Q: What is the target?

A: A threonine aldolase from Hyphomicrobiales, possibly just one domain of it.

Q: The binder is an antibody Fv, with each chain numbered sequentially.

Target sequence: MIFSSDNWSGAAQFDAYFAGDLWLNLARHANAMAAHLAEGITASKTSRLAWQADTNEVFAILKKDVAAKLRQRGAIFYDWPVPQDLDGSLAPDEGLHRLVTSFATRADDVDLFVSAC

Starting design: VH: EVQLQQSGTVLARPGTSVKMSCKASGYTFTKYPMHWVKQRPGQGLEWIGSINPKNGKTNYKQKFKGKAKLTAVTSASTAYMEVNSLTNEDSAVYYCTRESPAGALDYWGQGTLVTVSA VL: DIQMTQTTSSLSASLGDRVTIGCRASQDIEEFVNWYQQKPDGAVRLLIYYASLRRSGVPSRFSGSGSGTHFSLTISNLEQEDIGTYFCHQSFGIPTTFGSGTKLEIK

This is the structural model for those sequences.
């Protein structure tokens, strides 16, 4: 397995303002990994961001075959309903996805994800 | 475009106070802490403190407690720093800078030069 | 307080050179090191965050590495615009602190 996003859905629930100093650095790590993921997607040939990342969540527009390859390699991430203000901006072979980083996400995990993009 | 625009050069006498401003634009002011950094001529960068503009919570380097006062006016998207009891040691360029979600200082103001002379 | 040590205060190099600027933390700070460039006119910009992640818009000739207590910034293929002073910075603990800086000159 290249990496798993099972812990990714929980990172937003540990918002730094509730967790004090320990959780601040855990949140900063998750946010650094999300920034890294977002930069990699922006630089990719096939994928792009739906909007700017600002926490541990990244909303990516992926081609369906790219998303399928990533899931076959063990990535776990959510399909996201296309909001009205993006309606019509996706090609038929594209989908919107919510990617979540956590305190456990490693830079190597992000690099492997971006390599398939 | 994120910008931090700082107030202009100040010439001050010893024993007085100065209050400088840092106006933020291009982002939601209350989502990111604001930091202040001092640089004396020919010297490195020295952290003064930070403010969370959402709730007004501050942190200060110990030597600046009681010396510097950080405030923010959310309706104006502006952070302020007041430095009191000025001495020659307070002659410096003062920067405001924004904290990113990853904890780095990702945008910097142009600096405010304060010169204290008799 | 966490001390950040840059033992090289100034550095002179030629165009096209590869330079490495070191930074040491007084305690384990994981990857919470950031690197800034200050131009001669005083403008400061973030180059590298989280030890090795390059800020958007920063040329690929800038790279960072390290973890724990030892960190470095590498500038490959040095260009005239790279003149300035480079600071490391820890965001691990409060007070957040900077190294004393390394001034880079092109000969």
């Amino acid at each position: 397995m290249i990496f798993s996003s099972d812990n990714w859905s929980g990172a937003a629930q540990f918002d730094a303002y509730f967790a004090g100093d320990l959780w601040l650095n855990l949140a900063r790590h998750a946010n650094a990994m999300a920034a890294h993921l977002a930069e990699g997607i922006t630089a990719s040939k096939t994928s792009r961001l739906a909007w700017q990342a600002d926490t541990n969540e990244v909303f990516a527009i992926l081609k369906k075959d790219v998303a399928a390859k990533l899931r076959q390699r063990g990535a776990i991430f959510y399909d996201w309903p296309v909001p009205q203000d993006l309606d019509g901006s996706l090609a038929p072979d594209e989908g919107l996805h919510r990617l979540v980083t956590s305190f456990a996400t490693r830079a190597d995990d992000v690099d492997l994800f971006v390599s398939a993009c | 475009e994120v910008q931090l625009q700082q107030s202009g050069t100040v010439l001050a006498r010893p024993g007085t106070s100065v209050k400088m401003s840092c106006k933020a634009s291009g982002y939601t002011f209350t989502k990111y802490p604001m930091h202040w950094v001092k640089q004396r001529p020919g010297q490195g960068l020295e952290w003064i403190g930070s403010i969370n503009p959402k709730n007004g919570k501050t942190n200060y380097k110990q030597k600046f407690k009681g010396k510097a006062k950080l405030t923010a006016v959310t309706s104006a998207s502006t952070a302020y720093m007041e430095v009191n009891s000025l001495t020659n040691e307070d002659s410096a360029v003062y920067y405001c800078t924004r904290e990113s979600p990853a904890g780095a200082l990702d945008y910097w103001g142009q600096g405010t030069l304060v010169t204290v002379s008799a | 307080d966490i001390q950040m040590t840059q033992t090289t205060s100034s550095l002179s190099a030629s165009l096209g050179d590869r330079v490495t600027i070191g930074c040491r933390a007084s305690q384990d700070i994981e990857e919470f090191v950031n690197w800034y460039q200050q131009k001669p006119d005083g403008a400061v910009r973030l180059l590298i965050y989280y030890a090795s992640l390059r800020r958007s818009g920063v040329p690929s000739r800038f790279s960072g590495s390290g973890s724990g207590t030892h960190f470095s910034l590498t500038i490959s293929n040095l260009e005239q615009e790279d003149i300035g002073t480079y600071f490391c910075h820890q965001s691990f603990g409060i007070p957040t602190t900077f190294g004393s800086g390394t001034k880079l000159e092109i000969k």

Where is the site?

A: Mainly on the target's helical stretch from Asp21 to Glu39, with a loop at Asp54 nearby. All structures and binding outcomes here are computed, not measured.

Q: The first step changes light leucine 53 to phenylalanine, in CDR-L2. Does it hold the target more tightly?

A: The prediction is yes. Leucine reaches target Ala32 and His36; the ring adds Met33 and Ala107, probably covering this largely nonpolar patch better. Light Tyr49 also gains a hydrogen bond to target Glu39. This becomes the incumbent, the best design so far, on which the next step builds.

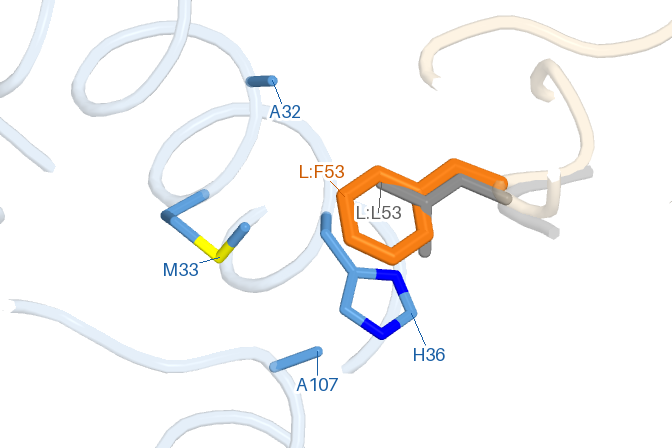
Light leucine 53 to phenylalanine beside target Ala32, Met33, His36 and Ala107, with the old side chain gray, the new orange and target residues blue. These views use one predicted model apiece and draw its polar contacts as dashes; the text follows the consensus of the predictions, so the two can differ.

Q: Is heavy threonine 58 to isoleucine, with light phenylalanine 32 to tyrosine, an improvement or a regression?

A: A predicted regression. Heavy 58 stays off the target. Light Phe32 lies against target Asn25 and Arg28, whereas tyrosine hydrogen-bonds to the Asn25 backbone and loses Arg28. That trade may be costly, though neither mutation is isolated.

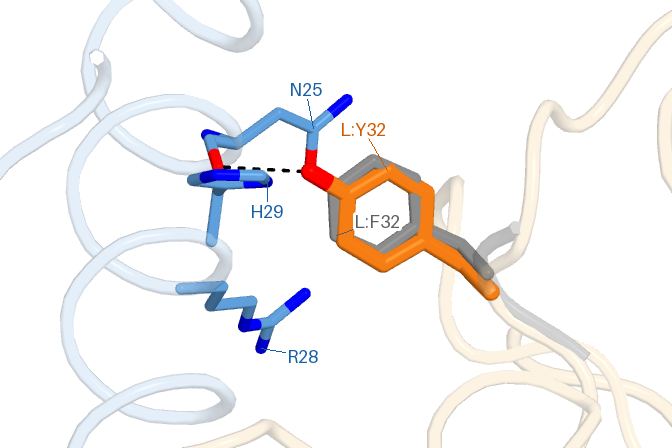
Light phenylalanine 32 to tyrosine, with target Asn25, Arg28 and His29.

Q: Where does light tyrosine 49 to asparagine, with light phenylalanine 53 to glutamine, stand?

A: Far behind the incumbent, as modelled. Tyr49, a framework residue, covers target Ala32, Ala35 and Glu39; asparagine makes no lasting contact. Gln53 bonds to the target's Ala32 backbone but gives up Met33 and Ala107. Amides seem poor replacements for these two rings.

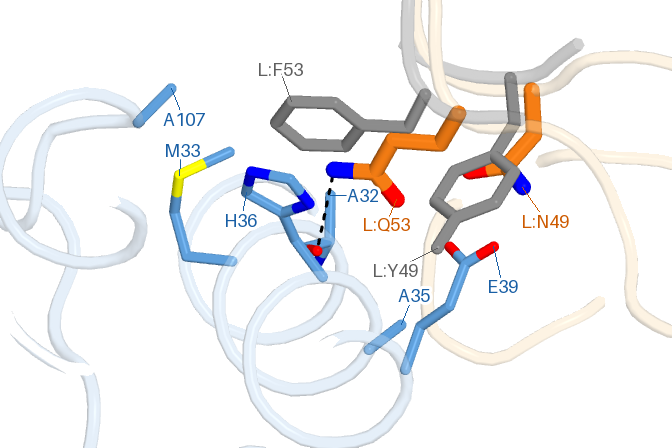
Light tyrosine 49 to asparagine and phenylalanine 53 to glutamine, with target Ala32, Met33, Ala35, His36, Glu39 and Ala107.

Q: How does heavy alanine 102 to leucine, in CDR-H3, affect the bound state?

A: It is predicted to be strongly destabilised. Leucine extends alanine's contact with target Ala32 to Asn31 and Ala35, but light Tyr49 loses its bond to target Glu39, and light Ser56 stops resting on that glutamate. The extra bulk probably crowds a tight spot.

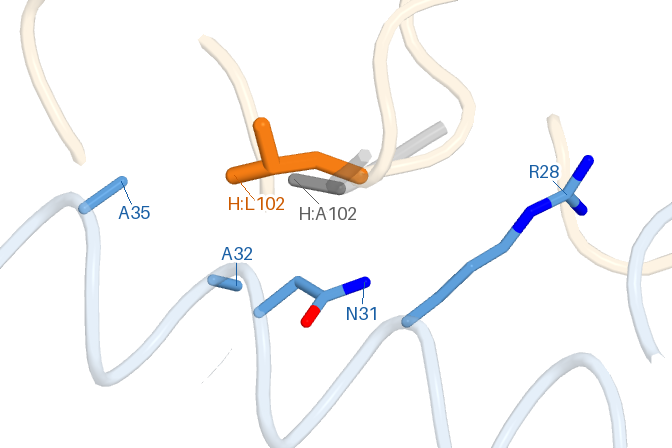
Heavy alanine 102 to leucine, with target Arg28, Asn31, Ala32 and Ala35.

Q: Is heavy glycine 103 to glutamine a gain or a loss?

A: A computed loss. Glycine only grazes target Arg28, while glutamine presses against it. New backbone hydrogen bonds appear elsewhere, but the salt bridge from heavy Glu99 to target Arg28 goes, as does the bond from light Tyr49 to target Glu39. A long side chain may disturb its neighbours.

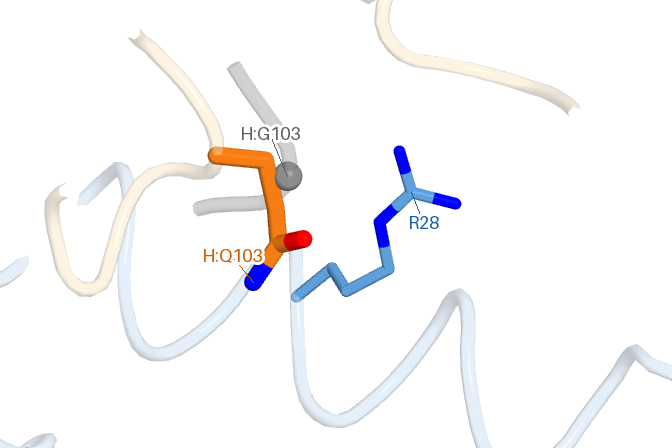
Heavy glycine 103 to glutamine, with target Arg28.

Q: Does heavy glycine 103 to alanine, with light serine 56 to glutamate, tighten the grip?

A: The predicted grip stays similar, so the incumbent stands. Alanine meets target Arg28, while light Ser91 loses its backbone bond there. Glu56 keeps serine's backbone bond to target Glu39 but lies less closely against it. A methyl group at heavy 103 seems tolerable.

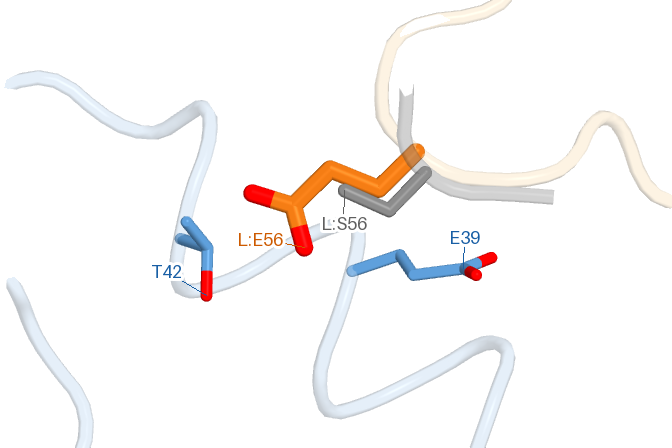
Light serine 56 to glutamate, with target Glu39 and Thr42.

Q: Is heavy proline 101 to serine, with light arginine 55 to proline and light serine 91 to arginine, an improvement or a regression?

A: A predicted improvement, and the new incumbent. Ser101 keeps proline's contacts with target Asn31 and swaps surface contact with Asp54 for a hydrogen bond to its backbone. Light 55 remains marginal. Arg91 lies against target Arg28; arginines can stack, although their charges repel. No single mutation can take the credit.

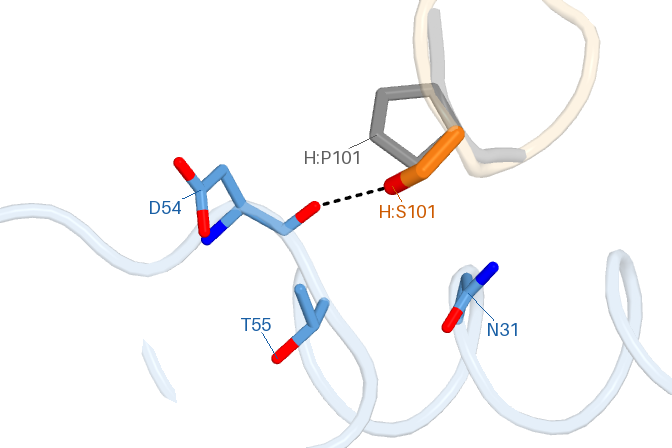
Heavy proline 101 to serine, with target Asn31, Asp54 and Thr55.

Q: Where do three light mutations, isoleucine 29 to valine, glutamate 31 to aspartate and serine 56 to glutamine, leave the design?

A: Level with the incumbent in the prediction, so they are dropped. Light 29 and 31 stay off the target, and Gln56 merely brushes target Glu39, as serine does, and Thr42.

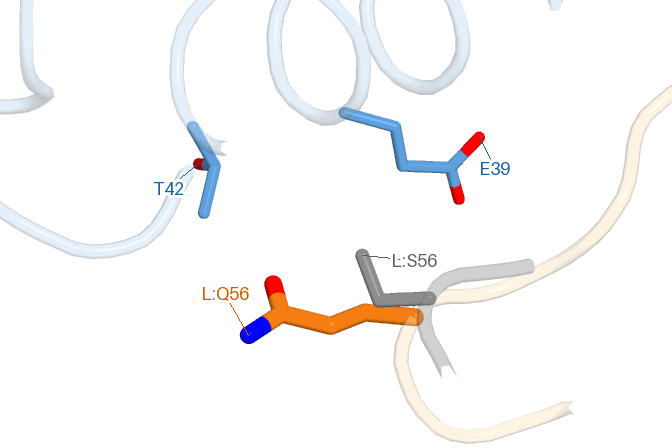
Light serine 56 to glutamine, with target Glu39 and Thr42.

Q: What does heavy proline 33 to asparagine, in CDR-H1, do to the bound state?

A: Its computed stability is about the same, and the incumbent stays. Neither residue holds a target contact. Heavy Glu99 loses its salt bridge to target Arg28, which suggests that bridge is dispensable.

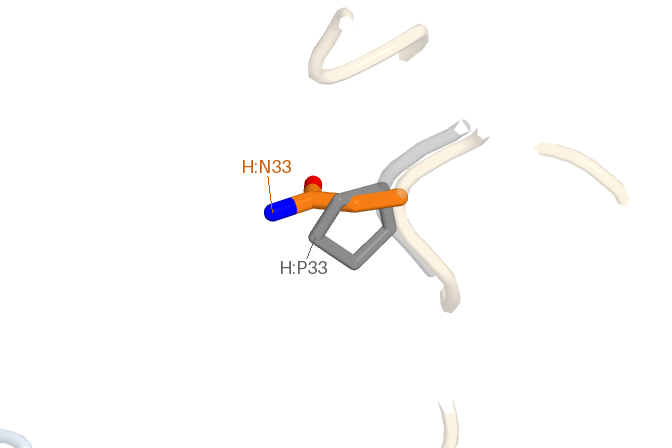
Heavy proline 33 to asparagine, with no target residue close enough to draw.

Q: Are light phenylalanine 32 to leucine, tyrosine 49 to histidine and serine 56 to aspartate together a gain or a loss?

A: A large predicted loss. Leu32 keeps target Asn25 and Arg28, and light 56 stays peripheral. His49 only skims the helix, losing tyrosine's hydrogen bonds to target Glu39 and the His36 backbone. That is the likeliest cause, though it is not isolated.

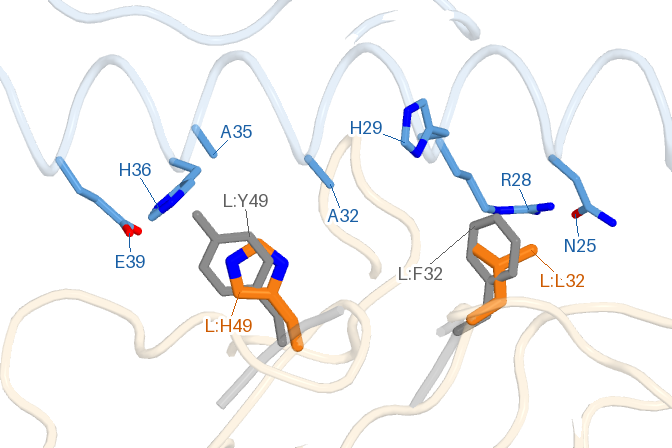
Light tyrosine 49 to histidine and phenylalanine 32 to leucine, with target Asn25, Arg28, His29, Ala32, Ala35, His36 and Glu39.

Q: Does heavy proline 33 to asparagine, with light proline 95 to leucine, hold on more tightly?

A: The prediction is yes, and both join the incumbent. Neither position contacts the target, so any effect is presumably indirect. Heavy Ala102 gains target Asn31, light Arg91 gains a backbone bond to Arg28, and light Phe92 trades its backbone bond to Asn25 for surface contact. The heavy Glu99 bridge goes again. Since Asn33 alone is neutral, Leu95 or the pairing probably matters, perhaps by reshaping CDR-L3.

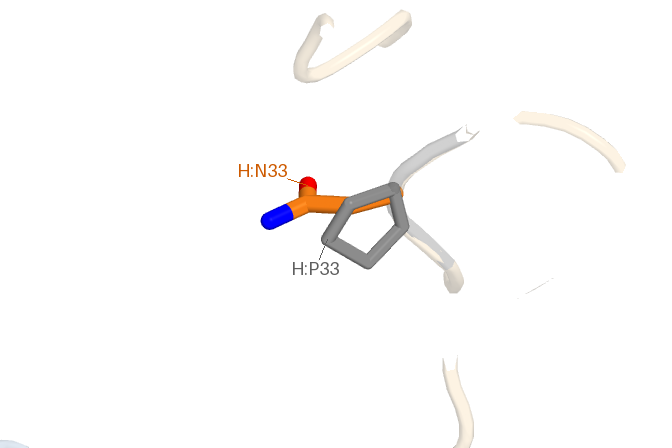
Heavy proline 33 to asparagine, with no target residue within drawing range.

Q: Is light phenylalanine 53 to leucine an improvement or a regression?

A: A modelled regression. Leucine retains target Ala32 and His36 but releases Met33 and Ala107. This mirrors the first step and supports the ring's value.

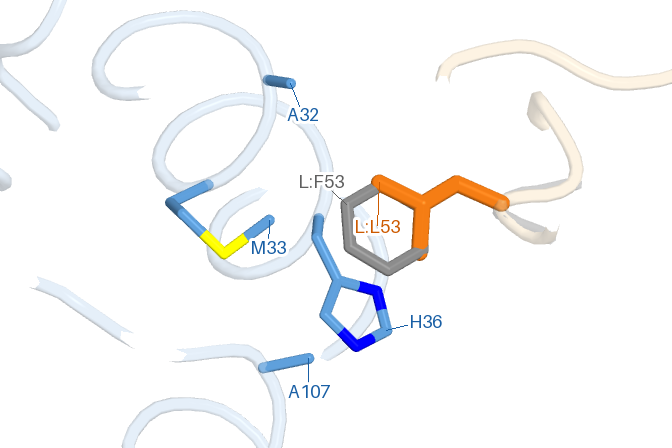
Light phenylalanine 53 to leucine, with target Ala32, Met33, His36 and Ala107.

Q: Where does light tyrosine 49 to valine stand?

A: Behind the incumbent, by prediction. Valine loses all of tyrosine's contacts, and a new backbone bond from light Ser56 to target Glu39 does not compensate. Like asparagine and histidine, it seems too short to span the gap.

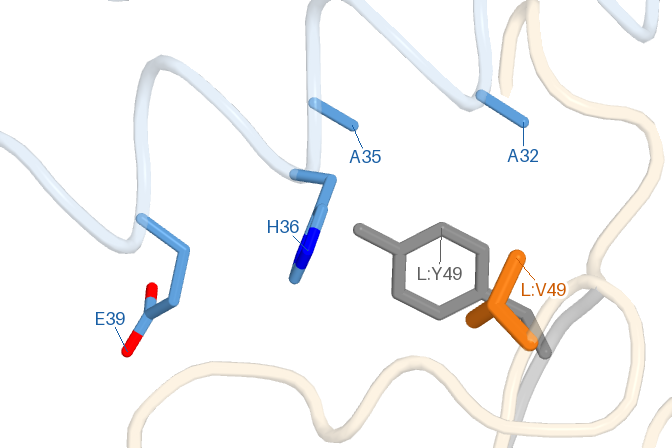
Light tyrosine 49 to valine, with target Ala32, Ala35, His36 and Glu39.

Q: How does light phenylalanine 53 to tyrosine, with light arginine 91 to valine, affect the bound state?

A: It is destabilised in the model. Tyr53 keeps target Met33 and His36 but loses Ala32 and Ala107, perhaps because its hydroxyl suits the patch poorly. Val91 keeps only the backbone bond to target Arg28. Removing the like charge and regaining the heavy Glu99 bridge do not rescue the pair, and either mutation could be responsible.

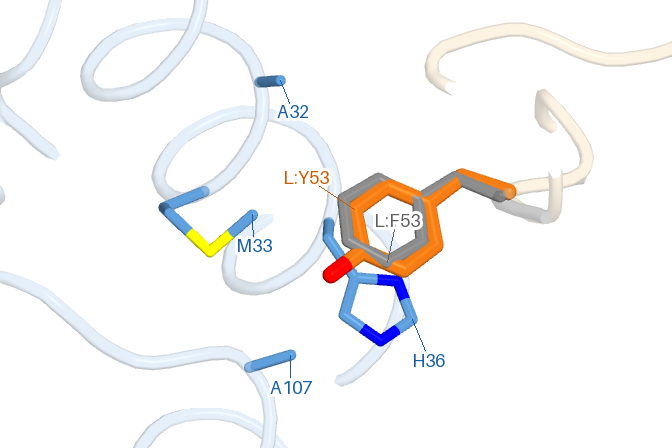
Light phenylalanine 53 to tyrosine, with target Ala32, Met33, His36 and Ala107.

Q: Is light phenylalanine 92 to glycine a gain or a loss?

A: A predicted loss. The ring's contact with target Asn25 gives way to a backbone bond, while light Gly93 loses its own bond to Asn25. Two adjacent glycines may also loosen the loop.

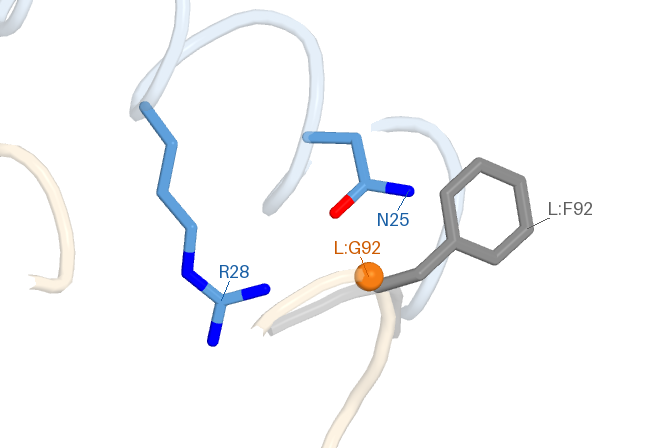
Light phenylalanine 92 to glycine, with target Asn25 and Arg28.

Q: Does light tyrosine 50 to histidine, with light phenylalanine 92 to tyrosine, grip more tightly?

A: The expected grip is similar, so neither is kept. His50 preserves the hydrogen bond to target His29 and contact with Ala32, though it loses Met33. Tyr92 covers target Asn25 as phenylalanine does.

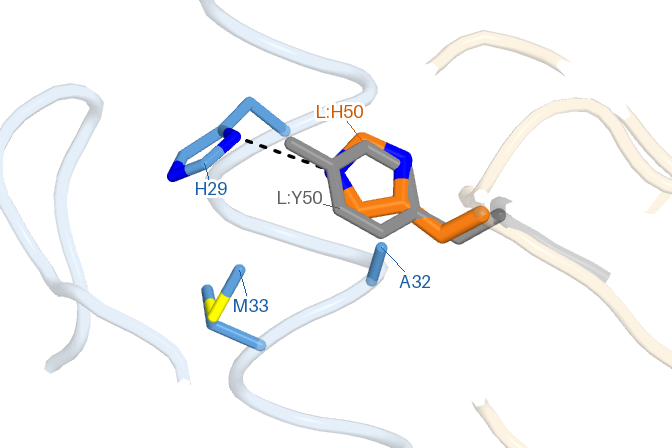
Light tyrosine 50 to histidine, with target His29, Ala32 and Met33.

Q: Which design is best overall?

A: The incumbent carrying heavy Asn33 and Ser101 with light Phe53, Pro55, Arg91 and Leu95. It is predicted to bind far better than the start, with a confidently modelled interface.

Its sequence: VH: EVQLQQSGTVLARPGTSVKMSCKASGYTFTKYNMHWVKQRPGQGLEWIGSINPKNGKTNYKQKFKGKAKLTAVTSASTAYMEVNSLTNEDSAVYYCTRESSAGALDYWGQGTLVTVSA VL: DIQMTQTTSSLSASLGDRVTIGCRASQDIEEFVNWYQQKPDGAVRLLIYYASFRPSGVPSRFSGSGSGTHFSLTISNLEQEDIGTYFCHQRFGILTTFGSGTKLEIK

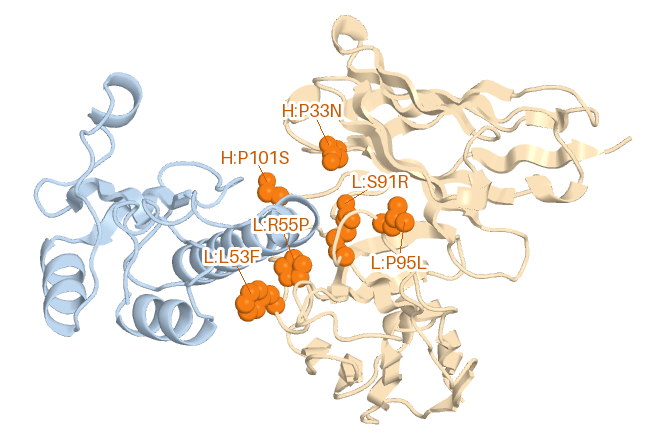
The final complex, with the target pale blue, the binder pale orange and side chains that differ from the start as orange spheres.

Q: What does this target want from a binder?

A: The predictions favor light-chain aromatics along its helix: tyrosine at 49 to reach target Glu39, and phenylalanine at 53 over Ala32, Met33, His36 and Ala107. They also favor keeping light Phe32 and a ring at light 92 against target Asn25, plus a hydrogen-bonding ring at light 50 facing His29.

Heavy 102 and 103 do best small. Heavy Ser101 near target Asp54, light Arg91 against target Arg28 and light Leu95 are supported only in combination. Heavy Lys31 retains its salt bridge to target Asp54, though its importance is untested.

Avoid shrinking light 49, 53 or 92, or crowding CDR-H3. Extra contacts, even a salt bridge, do not by themselves raise predicted affinity.